The surface of peptidylprolyl isomerase covered by this nanobody centres on a hydrophobic pocket rich in aromatic residues. A loop bearing tyrosine, proline and valine borders the pocket, as does a more polar stretch of strand and helix.

Target sequence: MSAQLEKKVLTPGDGVTKPQAGKKVTVHYDGRFPDGKQFDSSRSRGKPFQFTLGAGEVIKGWDQGVATMTLGEKALFTIPYQLAYGERGYPPVIPPKATLVFEVELLAV

Starting nanobody sequence: QLQLVESGGGLVQAGGSMRLSCAASRNVVDYPMGWHRQAPGKQRELVAKIIFGLTDYADSVKGRFTISRDNTKNTVYLQMNSLKVEDTAVYYCAAYDVLRLLAYWGQGTQVTVSS

The two are predicted to dock like this:
């Protein structure tokens, strides 16, 4: 199997309002390792995360995954390391070749 | 922009203790954070990290150093006990923005352990 993003919809969005490449999107997220241990969360800080979609500001799995969402959607993305932080990881937080699980909620487009 | 300011460094005799503080300018509740150090002529090395209350340490400091945080004060601490001369270094606080592949660093605080 080639490295592909897995998506599970937890809460449907409106089904029509899509984020656009090159535009800023606003999300809440929780990041975990496959064993369930958390490594980051915007919800704990009470501050949504904003990035420009499709611009490489975030890992590839995020650019690919968030592009499939509609406004209000909450989805669980399982992101293989090839679409995340690669063979190097992001020390000291993300180890090499780490598969990551992100819950992402699309708050604004 | 997130700013980090270390304090608490100084001169201490071997065997002594010292506590470093790292104050953040913004909310860092459950943000992945760590302490690094750089001894003269050496590369910067990770000393301790704290990720959602889970802590980990370099082998050289395990059992002697403790990282902790007070989320109400946006402050991370490094308690250093049983200090050795080889612990002499500039100590840096870091916060890791893993999504943006960025790290925010403080200016560092000097710790000097005399024998």
């Amino acid at each position: 199997m080639s490295a592909q993003l897995e998506k599970k919809v937890l809460t449907p969005g409106d089904g029509v309002t899509k984020p656009q490449a090159g535009k800023k999107v606003t999300v809440h997220y929780d990041g975990r390792f496959p064993d369930g241990k958390q490594f980051d969360s915007s919800r704990s800080r009470g501050k949504p995360f904003q990035f420009t979609l499709g611009a490489g500001e975030v890992i590839k799995g995020w650019d690919q995954g968030v592009a499939t969402m509609t406004l209000g959607e909450k989805a669980l993305f399982t992101i293989p390391y090839q679409l995340a932080y690669g063979e190097r990881g992001y020390p000291p937080v993300i180890p090499p070749k780490a598969t990551l699980v992100f819950e992402v909620e699309l708050l604004a487009v | 922009q997130l700013q980090l300011v270390e304090s608490g460094g100084g001169l201490v005799q071997a065997g002594g203790s010292m506590r470093l503080s790292c104050a953040a300018s913004r909310n860092v509740v459950d943000y992945p954070m760590g302490w690094h150090r750089q001894a003269p002529g050496k590369q910067r090395e990770l000393v301790a990290k704290i990720i959602f209350g889970l802590t980990d340490y370099a082998d050289s400091v395990k059992g002697r150093f403790t990282i902790s945080r007070d989320n109400t004060k946006n402050t991370v601490y490094l308690q250093m006990n049983s200090l050795k001369v080889e612990d002499t270094a500039v100590y840096y606080c870091a916060a890791y923005d893993v999504l943006r592949l960025l790290a925010y660093w403080g200016q560092g605080t000097q710790v000097t352990v005399s024998s």

Numbering is sequential along each chain and follows no antibody scheme. All structures and binding effects described here are computed, and only experiments could confirm them. Each round is compared with the parent sequence, the best design up to that point.

## Round 1: V98L

The CDR3 replacement V98L is predicted to be strongly deleterious. Binder V98 sits among target F39, D40, Y90 and V93, with its backbone hydrogen-bonded to target Y85. Leucine keeps these contacts and adds target I94, so lost packing does not explain the result; the site may simply fit valine's shape better.

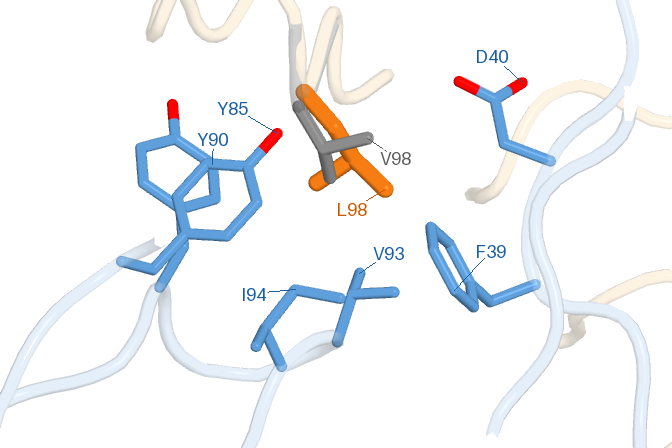
V98L, with the old side chain in gray, the new one in orange and target F39, D40, Y85, Y90, V93 and I94 in blue. Each close-up shows one of several predicted models, with close polar atoms joined by dashes; the text goes by what most predictions agree on, which may be fewer bonds.

## Round 2: V98L and R100F

Combining V98L with R100F is predicted to be strongly deleterious. Binder R100 lies against target F49 and hydrogen-bonds to the Q50 backbone. Phenylalanine trades that bond for packing against target F51 and E57, while the leucine loses target D40 and gains I94. Since V98L is costly alone, the effect of R100F is unclear.

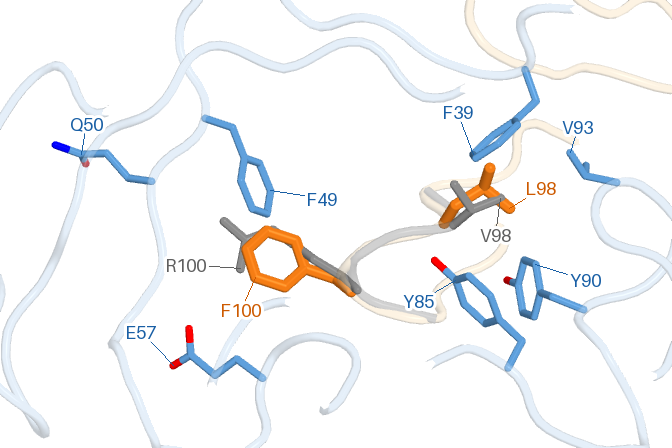
V98L and R100F near target F39, F49, Q50, E57 and Y90.

## Round 3: P32D and Y96F

P32D in CDR1 and Y96F in CDR3 are together predicted to be highly deleterious. Both original residues touch target V93, and binder Y96 also meets target P92. The variant cannot be placed reliably on the target. A charge beside this nonpolar loop could be responsible, as could loss of the tyrosine hydroxyl.

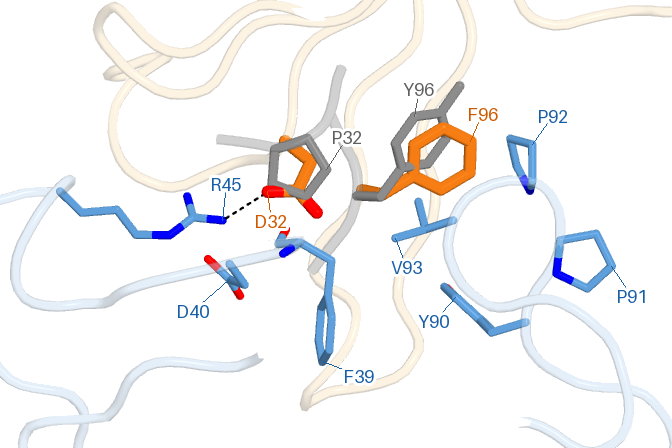
P32D and Y96F with target Y90, P91, P92 and V93.

## Round 4: D30Y and L99I

The pair D30Y and L99I is predicted to be beneficial. In CDR1, tyrosine gives up aspartate's hydrogen bond to target S44 but rests against both S44 and R45. In CDR3, isoleucine retains the pocket contacts with target Y29, F49, W62 and F102 and adds V58. Broader packing at either site may explain the gain, which comes despite binder D97 now lying near the like-charged target D40. Both replacements enter the parent sequence.

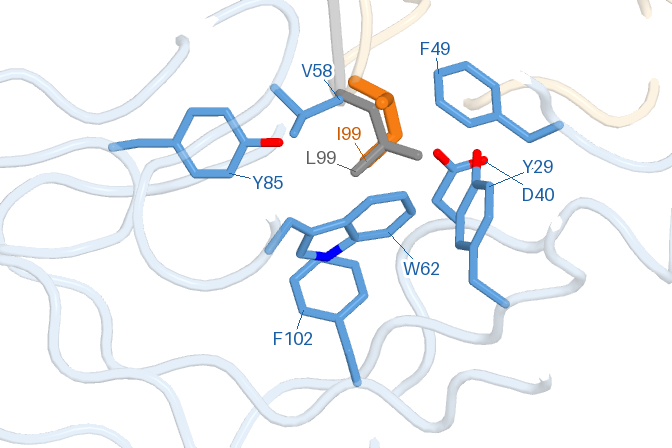
L99I among target Y29, F49, V58, W62 and F102.

## Round 5: L101R

L101R in CDR3 is predicted to be neutral. Arginine lies against target Y85 and Y90 as leucine does, suggesting that its aliphatic stem can do the same job. The parent sequence keeps L101.

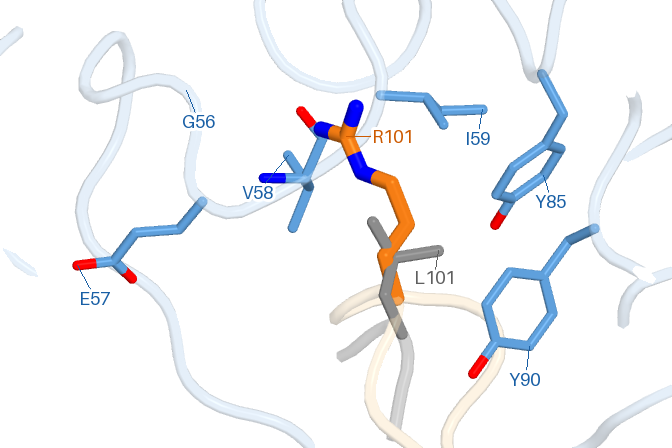
L101R beside target G56, E57, Y85 and Y90.

## Round 6: I51Y

For I51Y in CDR2, the predicted effect is strongly deleterious. Isoleucine bridges target F39 and V93, whereas tyrosine reaches only F39. The long, flat ring probably fits between them less well than a compact, branched side chain.

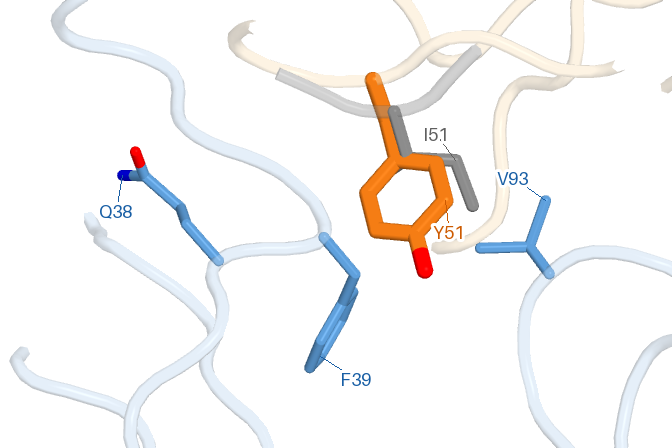
I51Y with target Q38, F39 and V93.

## Round 7: L102K

L102K in CDR3 is predicted to be beneficial and joins the parent sequence. Both residues make the same backbone hydrogen bond to target Y90, so the contacts do not account for the gain. Lysine may better suit a position whose side chain has no packing partner on the target.

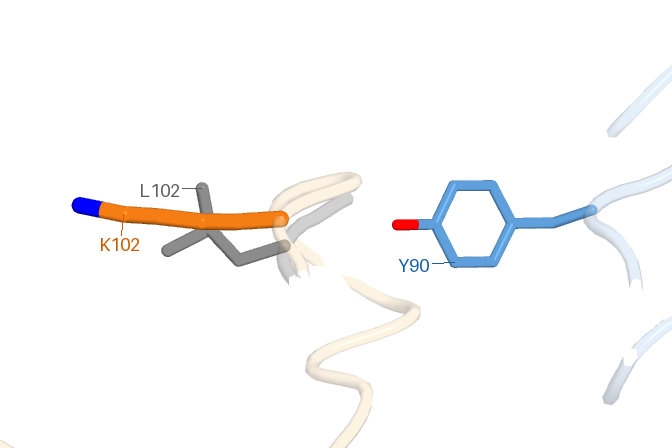
L102K next to target Y90.

## Round 8: K49E and V98Y

Together, K49E and V98Y are predicted to be severely deleterious, and no dependable binding arrangement emerges. In the parent sequence, K49 of CDR2 touches target P92 and hydrogen-bonds to its backbone. Glutamate cannot donate that bond, and tyrosine may crowd the site of binder V98; either could be at fault.

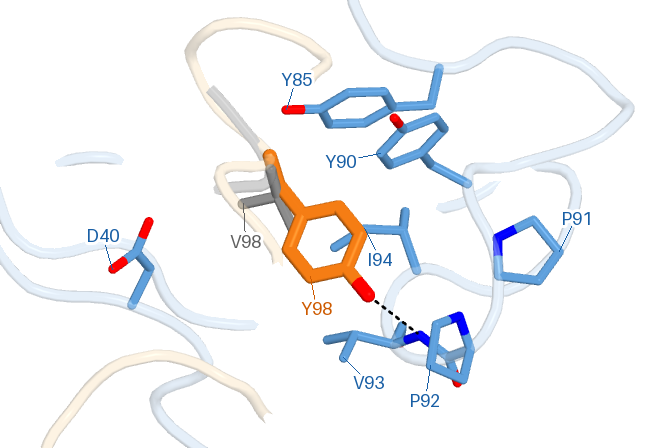
V98Y among target D40, Y85, Y90, V93 and I94.

## Round 9: Y96V and R100M

Y96V with R100M is predicted to be strongly deleterious, leaving the nanobody's placement uncertain. Valine may be too short to cover target P92 and V93 as tyrosine does, and methionine lacks arginine's polar tip for bonding to the target Q50 backbone. The two effects cannot be separated.

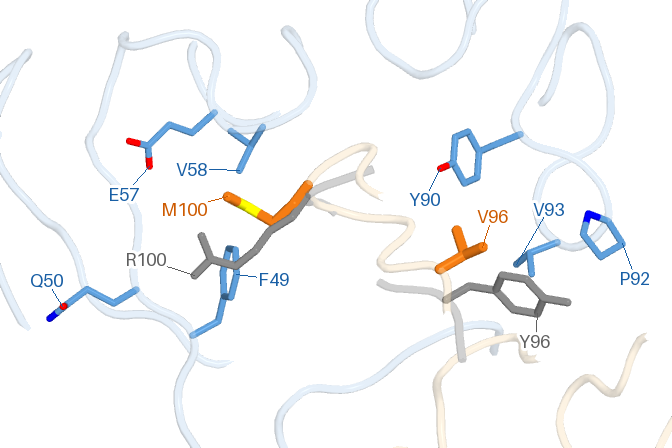
Y96V and R100M with target F49, Q50, P92 and V93.

## Round 10: K49R and F52W

The CDR2 replacements K49R and F52W are jointly predicted to be highly deleterious. Arginine preserves lysine's contacts with target P92. Binder F52 lies along target Q38, F39, D40, S41 and S44, and tryptophan keeps all but D40. So small a change in contacts does not readily explain so large a penalty.

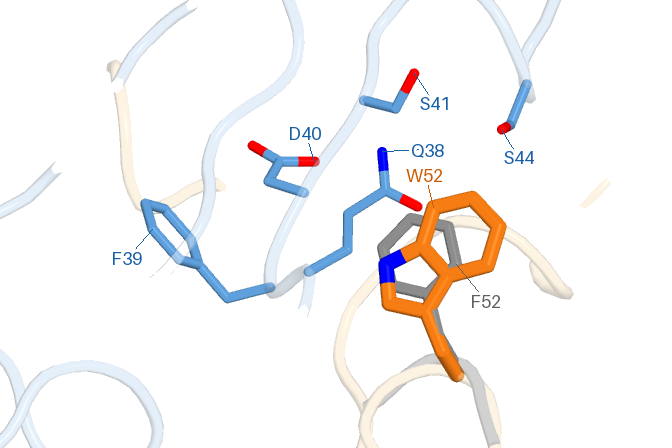
F52W alongside target Q38, F39, D40, S41 and S44.

## Round 11: I99M and L101R

I99M combined with L101R is predicted to be beneficial, and both are carried forward. Methionine touches the same pocket residues as isoleucine, including target V58. Arginine still rests on target Y85 and Y90, and adds hydrogen bonds to the target backbone at G56 and E57, plus one from its own backbone to Y90. These bonds are absent in round 5, so flexible methionine may let CDR3 settle differently, although the parent sequence has also acquired K102 since then.

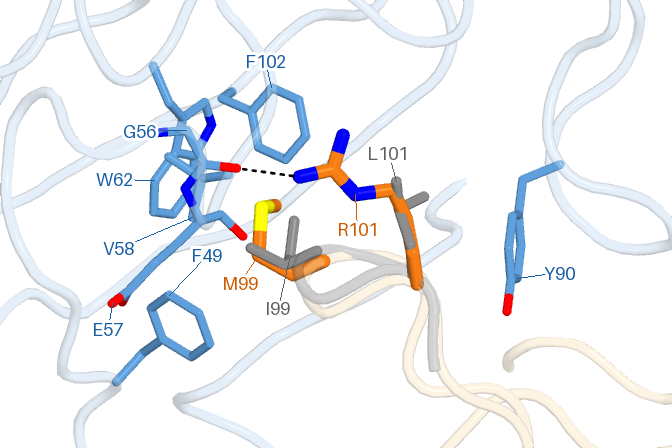
I99M and L101R with target F49, G56, E57, V58, W62 and Y90.

## Round 12: Y30F and Y96A

Introducing Y30F and Y96A is predicted to be deleterious. Phenylalanine keeps target S44 but loses R45, while alanine loses target P92 and only grazes Y90 and V93. Binder K49 and V98 also lose packing, suggesting that one or both tyrosines help seat the wider interface.

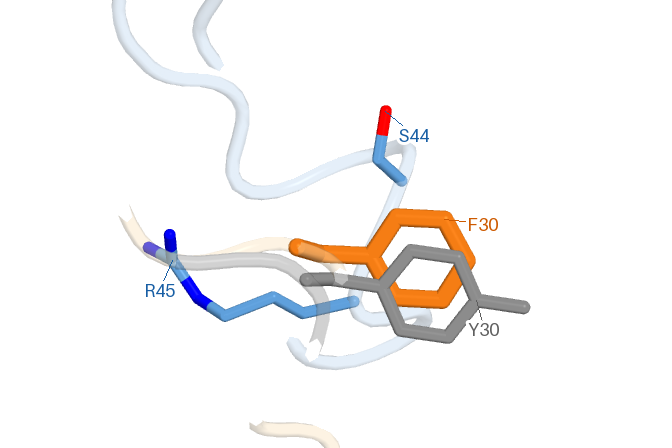
Y30F beside target S44 and R45.

## Round 13: Y96V and M99F

Y96V paired with M99F is predicted to be severely deleterious. The modelled complex is too uncertain to assign contacts. Valine may leave target P92 and V93 uncovered, and a rigid ring may fit the pocket less well than methionine. Because Y96V also appears in round 9, phenylalanine need not be the cause.

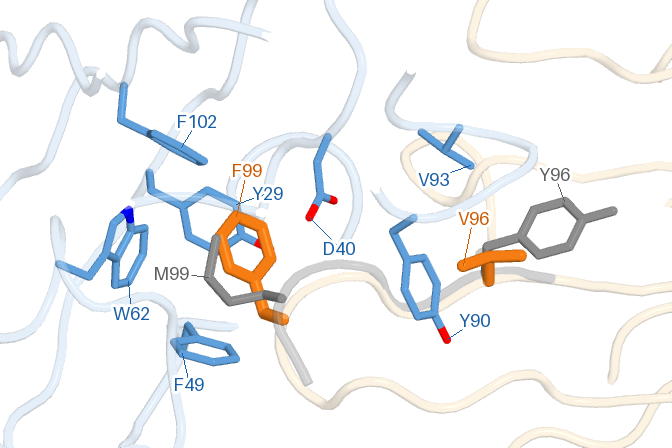
Y96V and M99F laid onto the parent sequence's pose, with target Y29, F49, W62, V93 and F102.

## Round 14: Y30N and F52H

The combination of Y30N and F52H is predicted to be deleterious. Asparagine touches target S44 but no longer R45. Histidine gains a hydrogen bond to target Q38 and stays against F39, yet loses D40, S41 and S44. The new bond apparently does not repay the packing surrendered at the two sites.

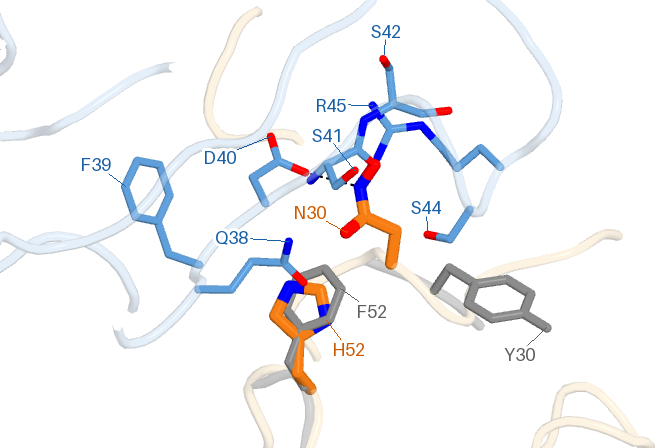
Y30N and F52H near target Q38, F39, D40, S41, S44 and R45.

## Round 15: Y31L and V98T

Y31L and V98T together are predicted to be strongly deleterious. In CDR1, leucine maintains tyrosine's contact with target R45. Threonine hydrogen-bonds to target D40 but loses F39 and I94. Binder M99 also loses target V58, and binder R101 its bond to target G56. A polar group at position 98 may shift CDR3, though Y31L could contribute.

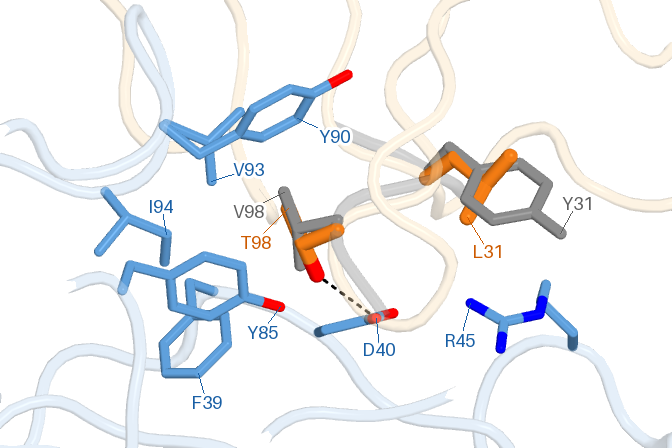
Y31L and V98T with target F39, D40, R45, Y90 and I94.

## Round 16: Y31L and P32T

The adjacent replacements Y31L and P32T are predicted to be highly deleterious as a pair. Leucine here scarcely reaches target R45. Threonine keeps proline's contact with target V93, but binder K49 and I51 lose their packing on target P92 and V93, respectively. The altered CDR1 may therefore disturb how CDR2 sits.

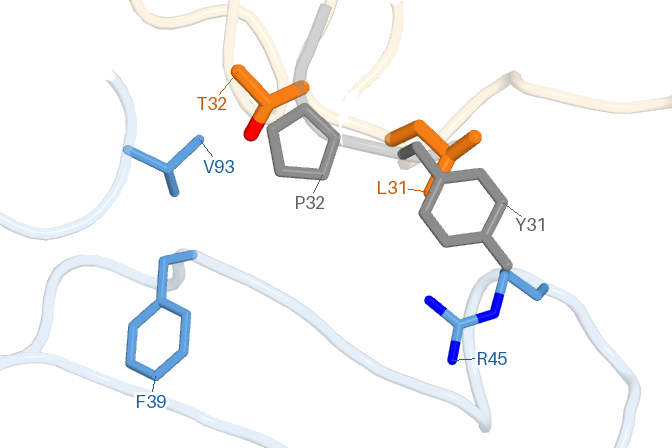
Y31L and P32T near target F39, R45 and V93.

## Round 17: Y31M and M99L

Y31M with M99L is predicted to be strongly deleterious. Binder M31 only brushes target R45, and binder Y30 loses that contact too. Leucine at position 99 meets the pocket's aromatic residues but misses target V58. Losses at either the helix or the pocket could explain the result.

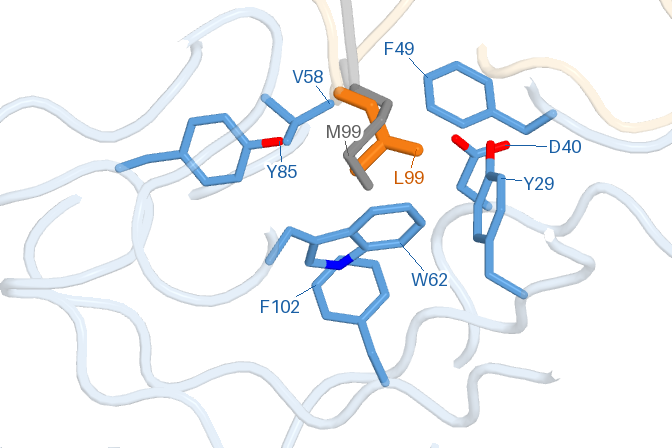
M99L among target Y29, F49, V58, W62 and F102.

## Final design and target preferences

The best design is that of round 11. It carries D30Y, L99M, L101R and L102K, which together are predicted to be strongly beneficial relative to the start, and its interface is modelled with confidence.

Final sequence: QLQLVESGGGLVQAGGSMRLSCAASRNVVYYPMGWHRQAPGKQRELVAKIIFGLTDYADSVKGRFTISRDNTKNTVYLQMNSLKVEDTAVYYCAAYDVMRRKAYWGQGTQVTVSS

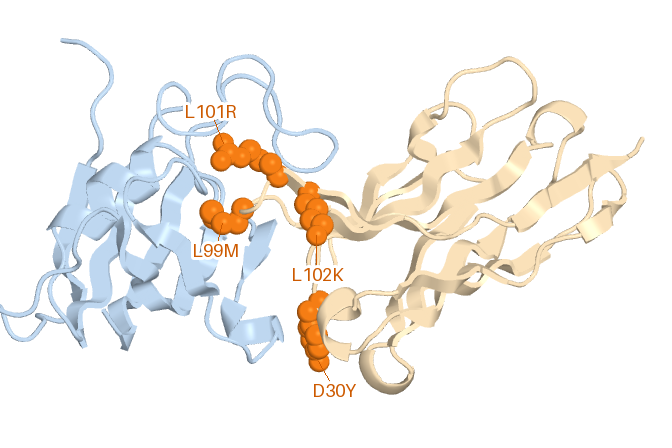
The final complex, with the target in pale blue, the binder in pale orange and side chains that differ from the start as orange spheres.

At the pocket, the predictions favor a hydrophobic residue at binder position 99 that reaches target V58 as well as the aromatic lining, as methionine and isoleucine do. Beside it they favor the small, nonpolar V98. Binder R101 is favored in the company of M99, where it both packs and bonds to the target backbone, and lysine is preferred to leucine at 102.

Around the pocket, the favored design places binder Y30 and Y31 against target R45, and binder F52 along the stretch around target F39. Binder P32, K49, I51 and Y96 hold the target loop at P92 and V93, while binder R100 bonds to the target Q50 backbone. The predictions disfavor variants that enlarge positions 51 or 98, shrink the aromatic residues, or add polarity at 32 or 98, and even conservative changes at 49 and 52 fare poorly together. Apart from V98L and I51Y, these cautions rest on paired replacements, so the share of each residue remains uncertain.